# Antibody recognition of a helical face of ethanolamine kinase

A surface that mixes charged and oily side chains poses a problem for a binder, because covering the hydrocarbon risks stripping water from the charges beside it. This site on ethanolamine kinase from birds (Neognathae) was such a surface. Lysines and an arginine lay among leucines and aromatic rings on helices, next to a short loop.

Target sequence: LTVSPEELETLYVQVNKFSLASHFLWACWGLIQDKYSTIDFNFLRYAKLRFKQYFKMKPVVTALQIPK

The binder was an antibody Fv, and it began as: VH: QVQLPESGPRLVKPSETLSLTCSVSGESISSAGYEWTWIRQHPGKGLEWIGNILLGISESYSPSLKTRLTISIDTSKNQFYLRLNSATAADTAVYYCARDIFFFFEEYDDDDDDIVWGQGTTVTVSS VL: DIVMTQSPLSLPVTPGEPASISCRSSQSLLHSDGNSFVDWYLQKPGQSPQLLIYLVSNRASGVPDRFSGSGSGTYFTLKISRVEAEDVGVYYCMQDSGKPPTFGQGTKVEIK

Predicted structure:
Amino acid sequence: LTVSPEELETLYVQVNKFSLASHFLWACWGLIQDKYSTIDFNFLRYAKLRFKQYFKMKPVVTALQIPK
Amino acid sequence: QVQLPESGPRLVKPSETLSLTCSVSGESISSAGYEWTWIRQHPGKGLEWIGNILLGISESYSPSLKTRLTISIDTSKNQFYLRLNSATAADTAVYYCARDIFFFFEEYDDDDDDIVWGQGTTVTVSS
Amino acid sequence: DIVMTQSPLSLPVTPGEPASISCRSSQSLLHSDGNSFVDWYLQKPGQSPQLLIYLVSNRASGVPDRFSGSGSGTYFTLKISRVEAEDVGVYYCMQDSGKPPTFGQGTKVEIK
């Protein structure tokens, strides 16, 4: 099994971009749970945490480029 | 600079309504992504969370105060309000309004993890 | 309500020496993602409270690195590696894992 440097860089970019999207998804999930869940957990604080991470990482991650 | 001066009567008689205003300057209260919170500090004691508004998304109230408590925002006046009915001596406290950032619609800023507090206003409930 | 119990309630210190404040919750604040929503505030004399530490161990913007936070579950600690005269005031832990958010009773730090 051989993995080229271009394949590693591509995977790195893809993983980071999906990780960024994951923060947004879980933040939105937190907002939904805050409105509807009966669980005694501060889903709003959780959503805030995930939004903070999303916006902190967004400029770094969106600048990543798949090698040509 | 954002400032959050609190105002209202310093003396409230028992059974009357305690009403406070947080006047927001330096930014718009209608800006999306801001949380607005009332917190009070009892004499010689600790802090107590009262209630919170994330405009258009969430309102939360202290369970112990909820039946007497109204919090609201007037975007046209850039003001955040606290109303506590049926005041008792236990409501004597310094009242703070606070603003925190929930969403970042613009680029992330290192100062974004800072909460801004008003200077506080003392309310005494006494005959 | 979740009760946050601070110890000590009064902490006289000598400048240059370390200080440690603990906070214990009446129930576990550990979440499935490993986070606890515990923050620390300082209220300096005559001032409004200010955030020092958020999410157990993260320093807020502008907070010196002599402040550190740690803990998990029911036990959380704020440490000051070398106390300075400007560090006097009342320190509060706060949880907002459960509703409503609740504060510890405060620790007054003052110079001996």

Numbering runs sequentially along each chain. Antibody residues are marked heavy or light, and unmarked residues belong to the target. All structures and rankings here came from computed predictions, with no affinity measured. Each round edited the best design so far and was compared with it.

1. The framework edit light Y54->F left the ranking about the same. The tyrosine had lain against K52 and hydrogen-bonded to it, whereas phenylalanine, lacking the hydroxyl, only grazed R45. That bond appeared dispensable, but the starting design was kept.

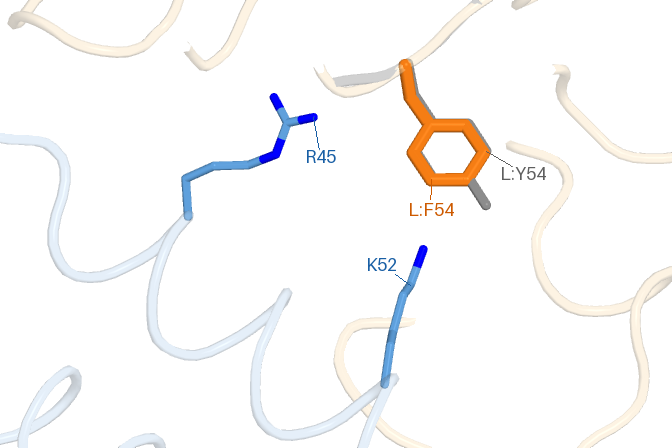
Light Y54->F is shown with target R45 and K52, with the old side chain gray, the new one orange and the target residues blue. In every panel, a dashed line is a polar contact in that particular model; the text follows the consensus of the predictions, so the two can differ.

2. Heavy F104->D, in CDR-H3, scored level with the starting design and was not kept. Aspartate retained little of the ring's contact with F55, and K52 lost its salt bridge to heavy D113 and its hydrogen bond to light Y54. Neighboring heavy F105 came to rest against F55, which may have compensated.

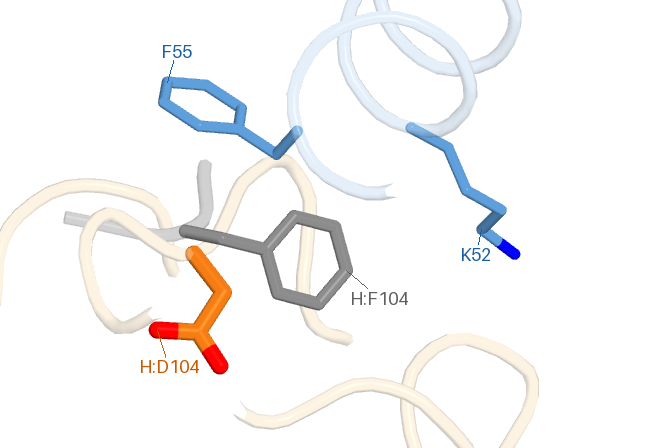
Heavy F104->D is shown with target K52 and F55.

3. Light H31->D, in CDR-L1, made no appreciable difference and was set aside. Aspartate lay against F41 as histidine had. Light D33 gained a hydrogen bond to Y46, and light K99 rearranged its contact with D40. Position 31 evidently did not need a ring.

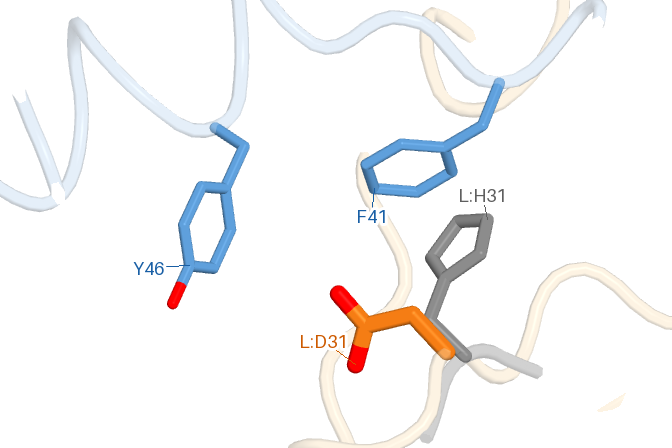
Light H31->D is shown with target F41 and Y46.

4. With light F37->Q, also in CDR-L1, the design ranked far worse. The phenylalanine had nestled against F41, R45 and Y46, and the variant could not be placed reliably on the target. A flexible polar amide was probably a poor substitute for a flat face that could meet both aromatic rings and arginine.

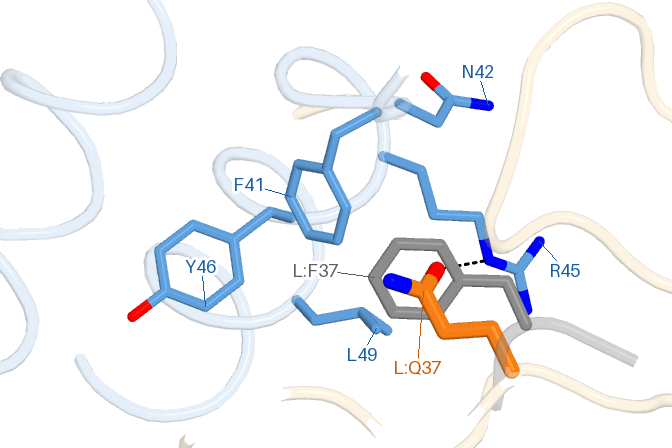
Light F37->Q is shown with target F41, N42, R45, Y46 and L49.

5. Heavy I101->D, light H31->S and light N35->F together ranked about even with the starting design, which stayed. Heavy 101, in CDR-H3, brushed K48 before and after, with no salt bridge from the new acid. In CDR-L1, serine kept the contact with F41, while light 35 exchanged a faint touch on L49 for packing against Y46. The added aromatic contact brought no net gain in this combination.

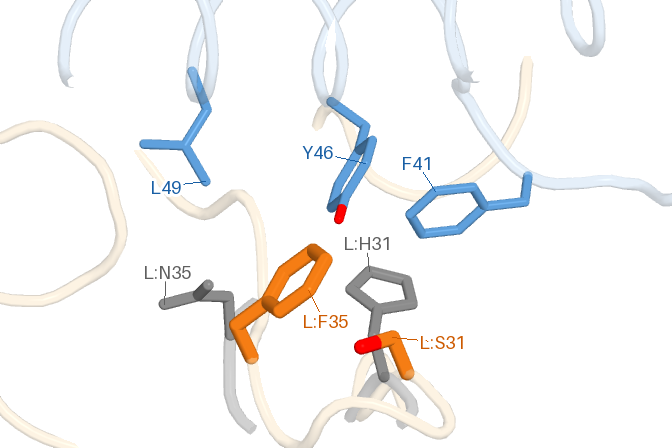
Light N35->F and light H31->S are shown with target F41, Y46 and L49.

6. Heavy F103->L, in CDR-H3, neither raised nor lowered the ranking and was dropped. The ring had rested on F51, while leucine only skimmed F51 and F55, and heavy S58 lost contact with L44. The looser fit had no evident cost.

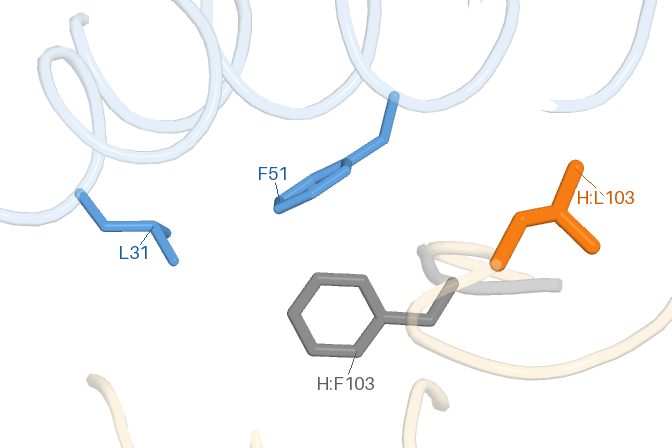
Heavy F103->L is shown with target L31 and F51.

7. Light L55->F, in CDR-L2, scored below the starting design. Both side chains lay against L49, so the ring found no new partner, and heavy Y108 lost its contact with K52. The extra bulk may have disturbed nearby packing.

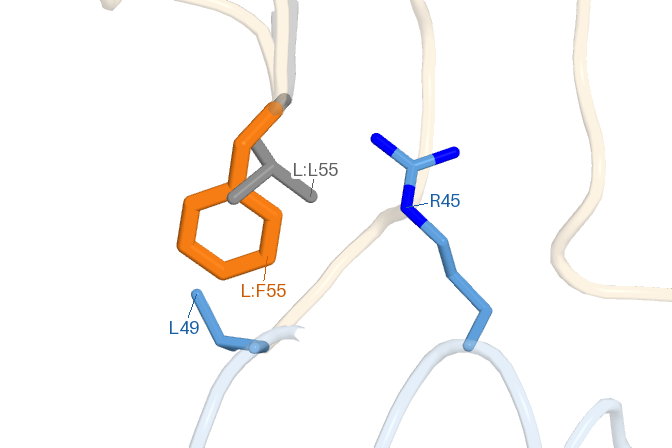
Light L55->F is shown with target R45 and L49.

8. The combination of heavy F104->L, light F37->I and light S97->L ranked worse. Heavy L104 scarcely reached F55. Light I37 met R45 and L49 but gave up F41 and Y46. In CDR-L3, light L97 kept the backbone hydrogen bond to N42 and added contact with F41. Elsewhere, light Y54 lost its bond to K52. Round 4 made the missing ring at light 37 a plausible cause, although the edits were not separated.

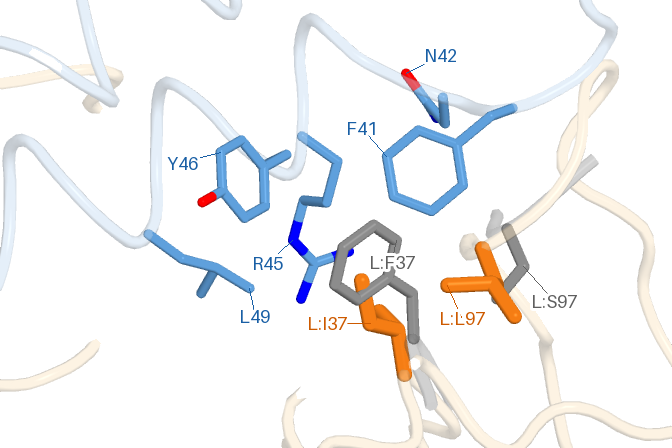
Light F37->I and light S97->L are shown with target F41, N42, R45, Y46 and L49.

9. After light L30->V, in CDR-L1, the ranking was essentially unchanged and the starting design remained. Neither side chain made lasting contact with the target, so shortening it probably mattered little to the interface.

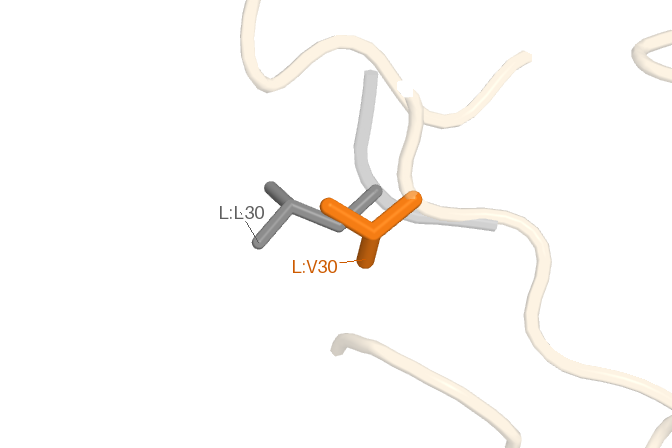
Light L30->V is shown, with no target residue close enough to be drawn.

10. Heavy Y108->V, in CDR-H3, also scored about level and was not adopted. Tyrosine had spread across K52, F55 and K56, whereas valine held no steady contact. Heavy E107 gained contact with P59, perhaps offsetting the loss.

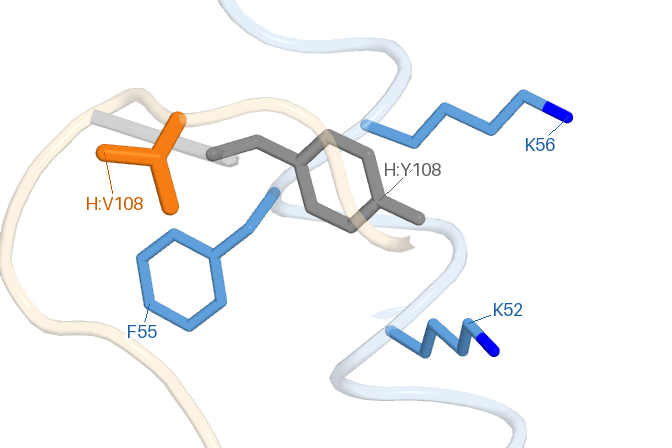
Heavy Y108->V is shown with target K52, F55 and K56.

11. Heavy D100->W, light D39->I and light S97->G together scored far below the starting design. Heavy D100 in CDR-H3 had formed a salt bridge with K48, light D39 in CDR-L1 one with R45, and light S97 a backbone bond with N42. No dependable binding arrangement emerged for the variant. Replacing the acids with hydrocarbon-rich side chains plausibly left the target's charges unpaired, though glycine could also have loosened CDR-L3.

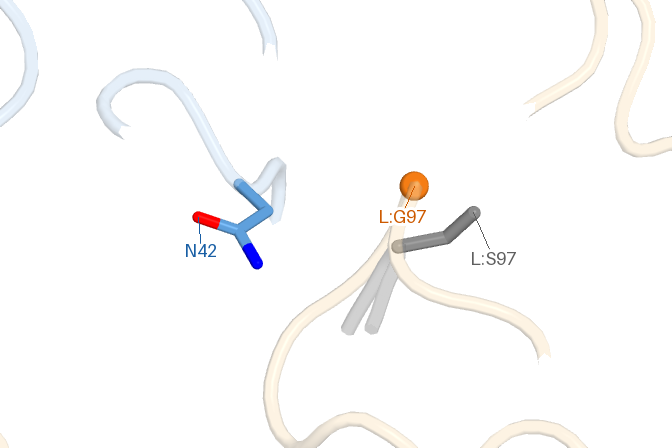
Light S97->G is shown with target N42.

12. Heavy F102->V, in CDR-H3, ranked better and became the best design so far. Phenylalanine had touched L31, L44, A47, K48 and F51, and valine kept L44, K48 and F51. Around it, heavy F103 reached L31, heavy E35 settled against L44, and heavy I57 made a backbone hydrogen bond to K35. Heavy S58 lost L44, and K52 lost its contacts with heavy Y108 and heavy D113. The smaller side chain may have let the heavy-chain loops seat more closely on this hydrophobic patch.

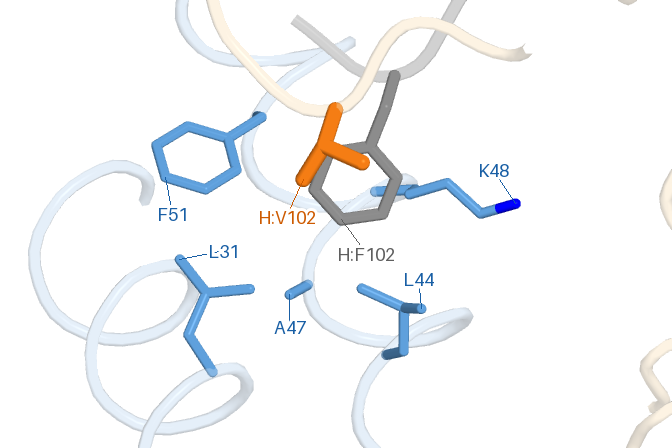
Heavy F102->V is shown with target L31, L44, A47, K48 and F51.

13. Light N35->Y ranked alongside the best design so far and was not kept. Tyrosine lay against L49, which asparagine had only brushed, but light L55 lost its own contact there. One partner for L49 seemed simply to replace another.

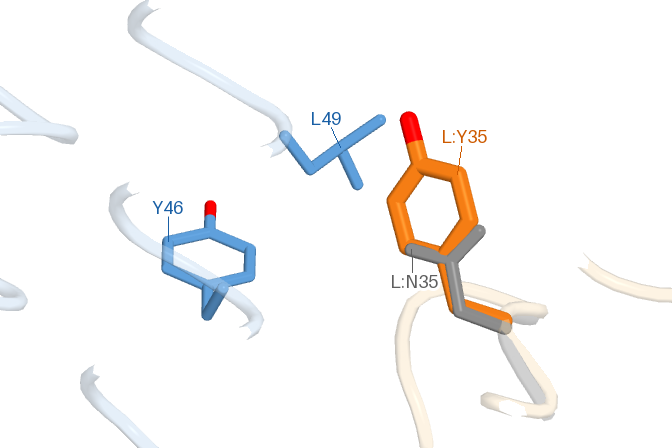
Light N35->Y is shown with target Y46 and L49.

14. Heavy I101->N ranked worse than the best design so far. The faint contact with K48 disappeared. Heavy E35 shifted its packing from L44 to K48, heavy V102 lost L44, and the bond from heavy I57 to K35 broke. An indirect effect on loop seating seemed likely. Polarity alone was an insufficient explanation, since aspartate had been tolerated here in round 5, albeit with different neighbors.

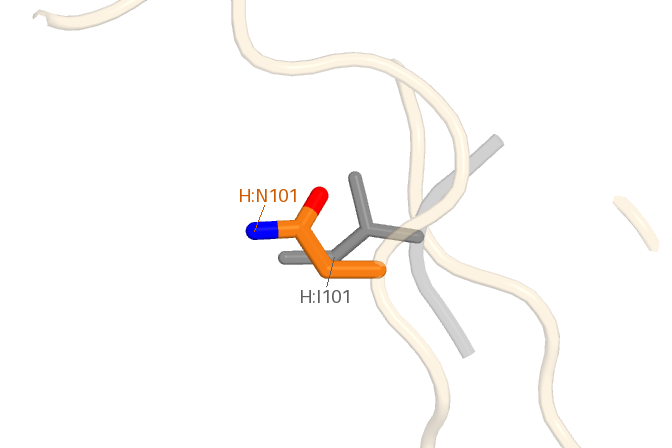
Heavy I101->N is shown, with no target residue close enough to be drawn.

15. Heavy I101->L, heavy F104->V and light G98->F together scored above the best design so far and replaced it. Heavy L101 still grazed K48, and heavy V104 preserved the contact with F55. In CDR-L3, light F98 lay against D40 and F41, where glycine had hardly reached D40. Heavy I57 gained contact with L31, the salt bridge from heavy D113 to K52 returned, and light Y54 leaned on K52. Light L55 loosened from L49, and light K99 lost a backbone bond to D40. Covering the target's loop with a ring was an attractive explanation, but no variant isolated it.

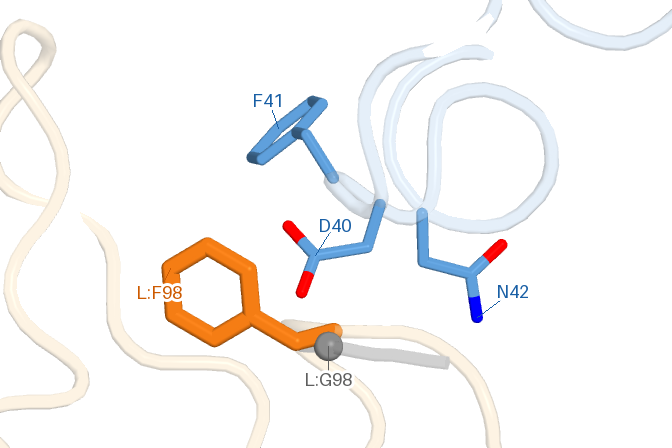
Light G98->F is shown with target D40, F41 and N42.

16. With heavy D100->T, light L55->K and light D96->K, the design ranked far worse. Heavy D100 had paired with K48, and light L55 had lightly touched R45 and L49. Light D96, in CDR-L3, had hydrogen-bonded to N42 and formed a salt bridge with R45. The variant's placement was too uncertain to assign new contacts. Removing acids and adding lysines opposite a basic surface probably created repulsion, though no single edit could be blamed.

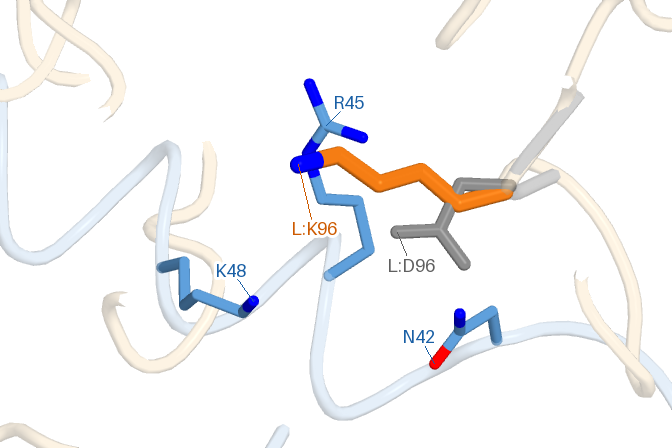
Light D96->K is shown with target N42, R45 and K48, with the variant laid onto the earlier design's pose.

The best design overall came from round 15 and carried heavy I101->L, heavy F102->V, heavy F104->V and light G98->F. It ranked far better than the start, and its predicted interface was moderately confident.

Final sequences: VH: QVQLPESGPRLVKPSETLSLTCSVSGESISSAGYEWTWIRQHPGKGLEWIGNILLGISESYSPSLKTRLTISIDTSKNQFYLRLNSATAADTAVYYCARDLVFVFEEYDDDDDDIVWGQGTTVTVSS VL: DIVMTQSPLSLPVTPGEPASISCRSSQSLLHSDGNSFVDWYLQKPGQSPQLLIYLVSNRASGVPDRFSGSGSGTYFTLKISRVEAEDVGVYYCMQDSFKPPTFGQGTKVEIK

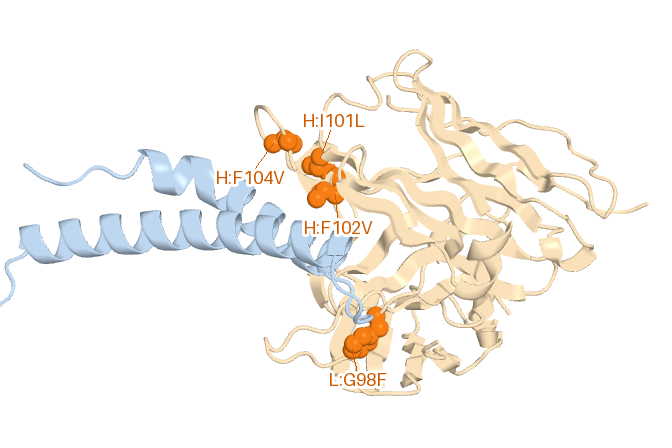
The whole final complex is shown with the target pale blue, the binder pale orange and the side chains that differ from the start as orange spheres.

The predictions favored acids facing the target's central charges: heavy E35 and heavy D100 at K48, and light D39 and light D96 at R45. Support for these came from modelled contacts and combined edits. They also favored an aromatic ring at light 37 against F41, R45 and Y46, and a compact hydrophobic residue at heavy 102 against L44, K48 and F51. Leucine at heavy 101, valine at heavy 104 and phenylalanine at light 98 were favored as a set, with CDR-L3 holding the backbone of D40 and N42. Light 30, 31, 35 and 54 and heavy 103 and 108 tolerated the substitutions tried. The changes to avoid, by these predictions, were losing the ring at light 37, phenylalanine at light 55, asparagine at heavy 101, and combinations that removed acids or added positive charge opposite R45 and K48.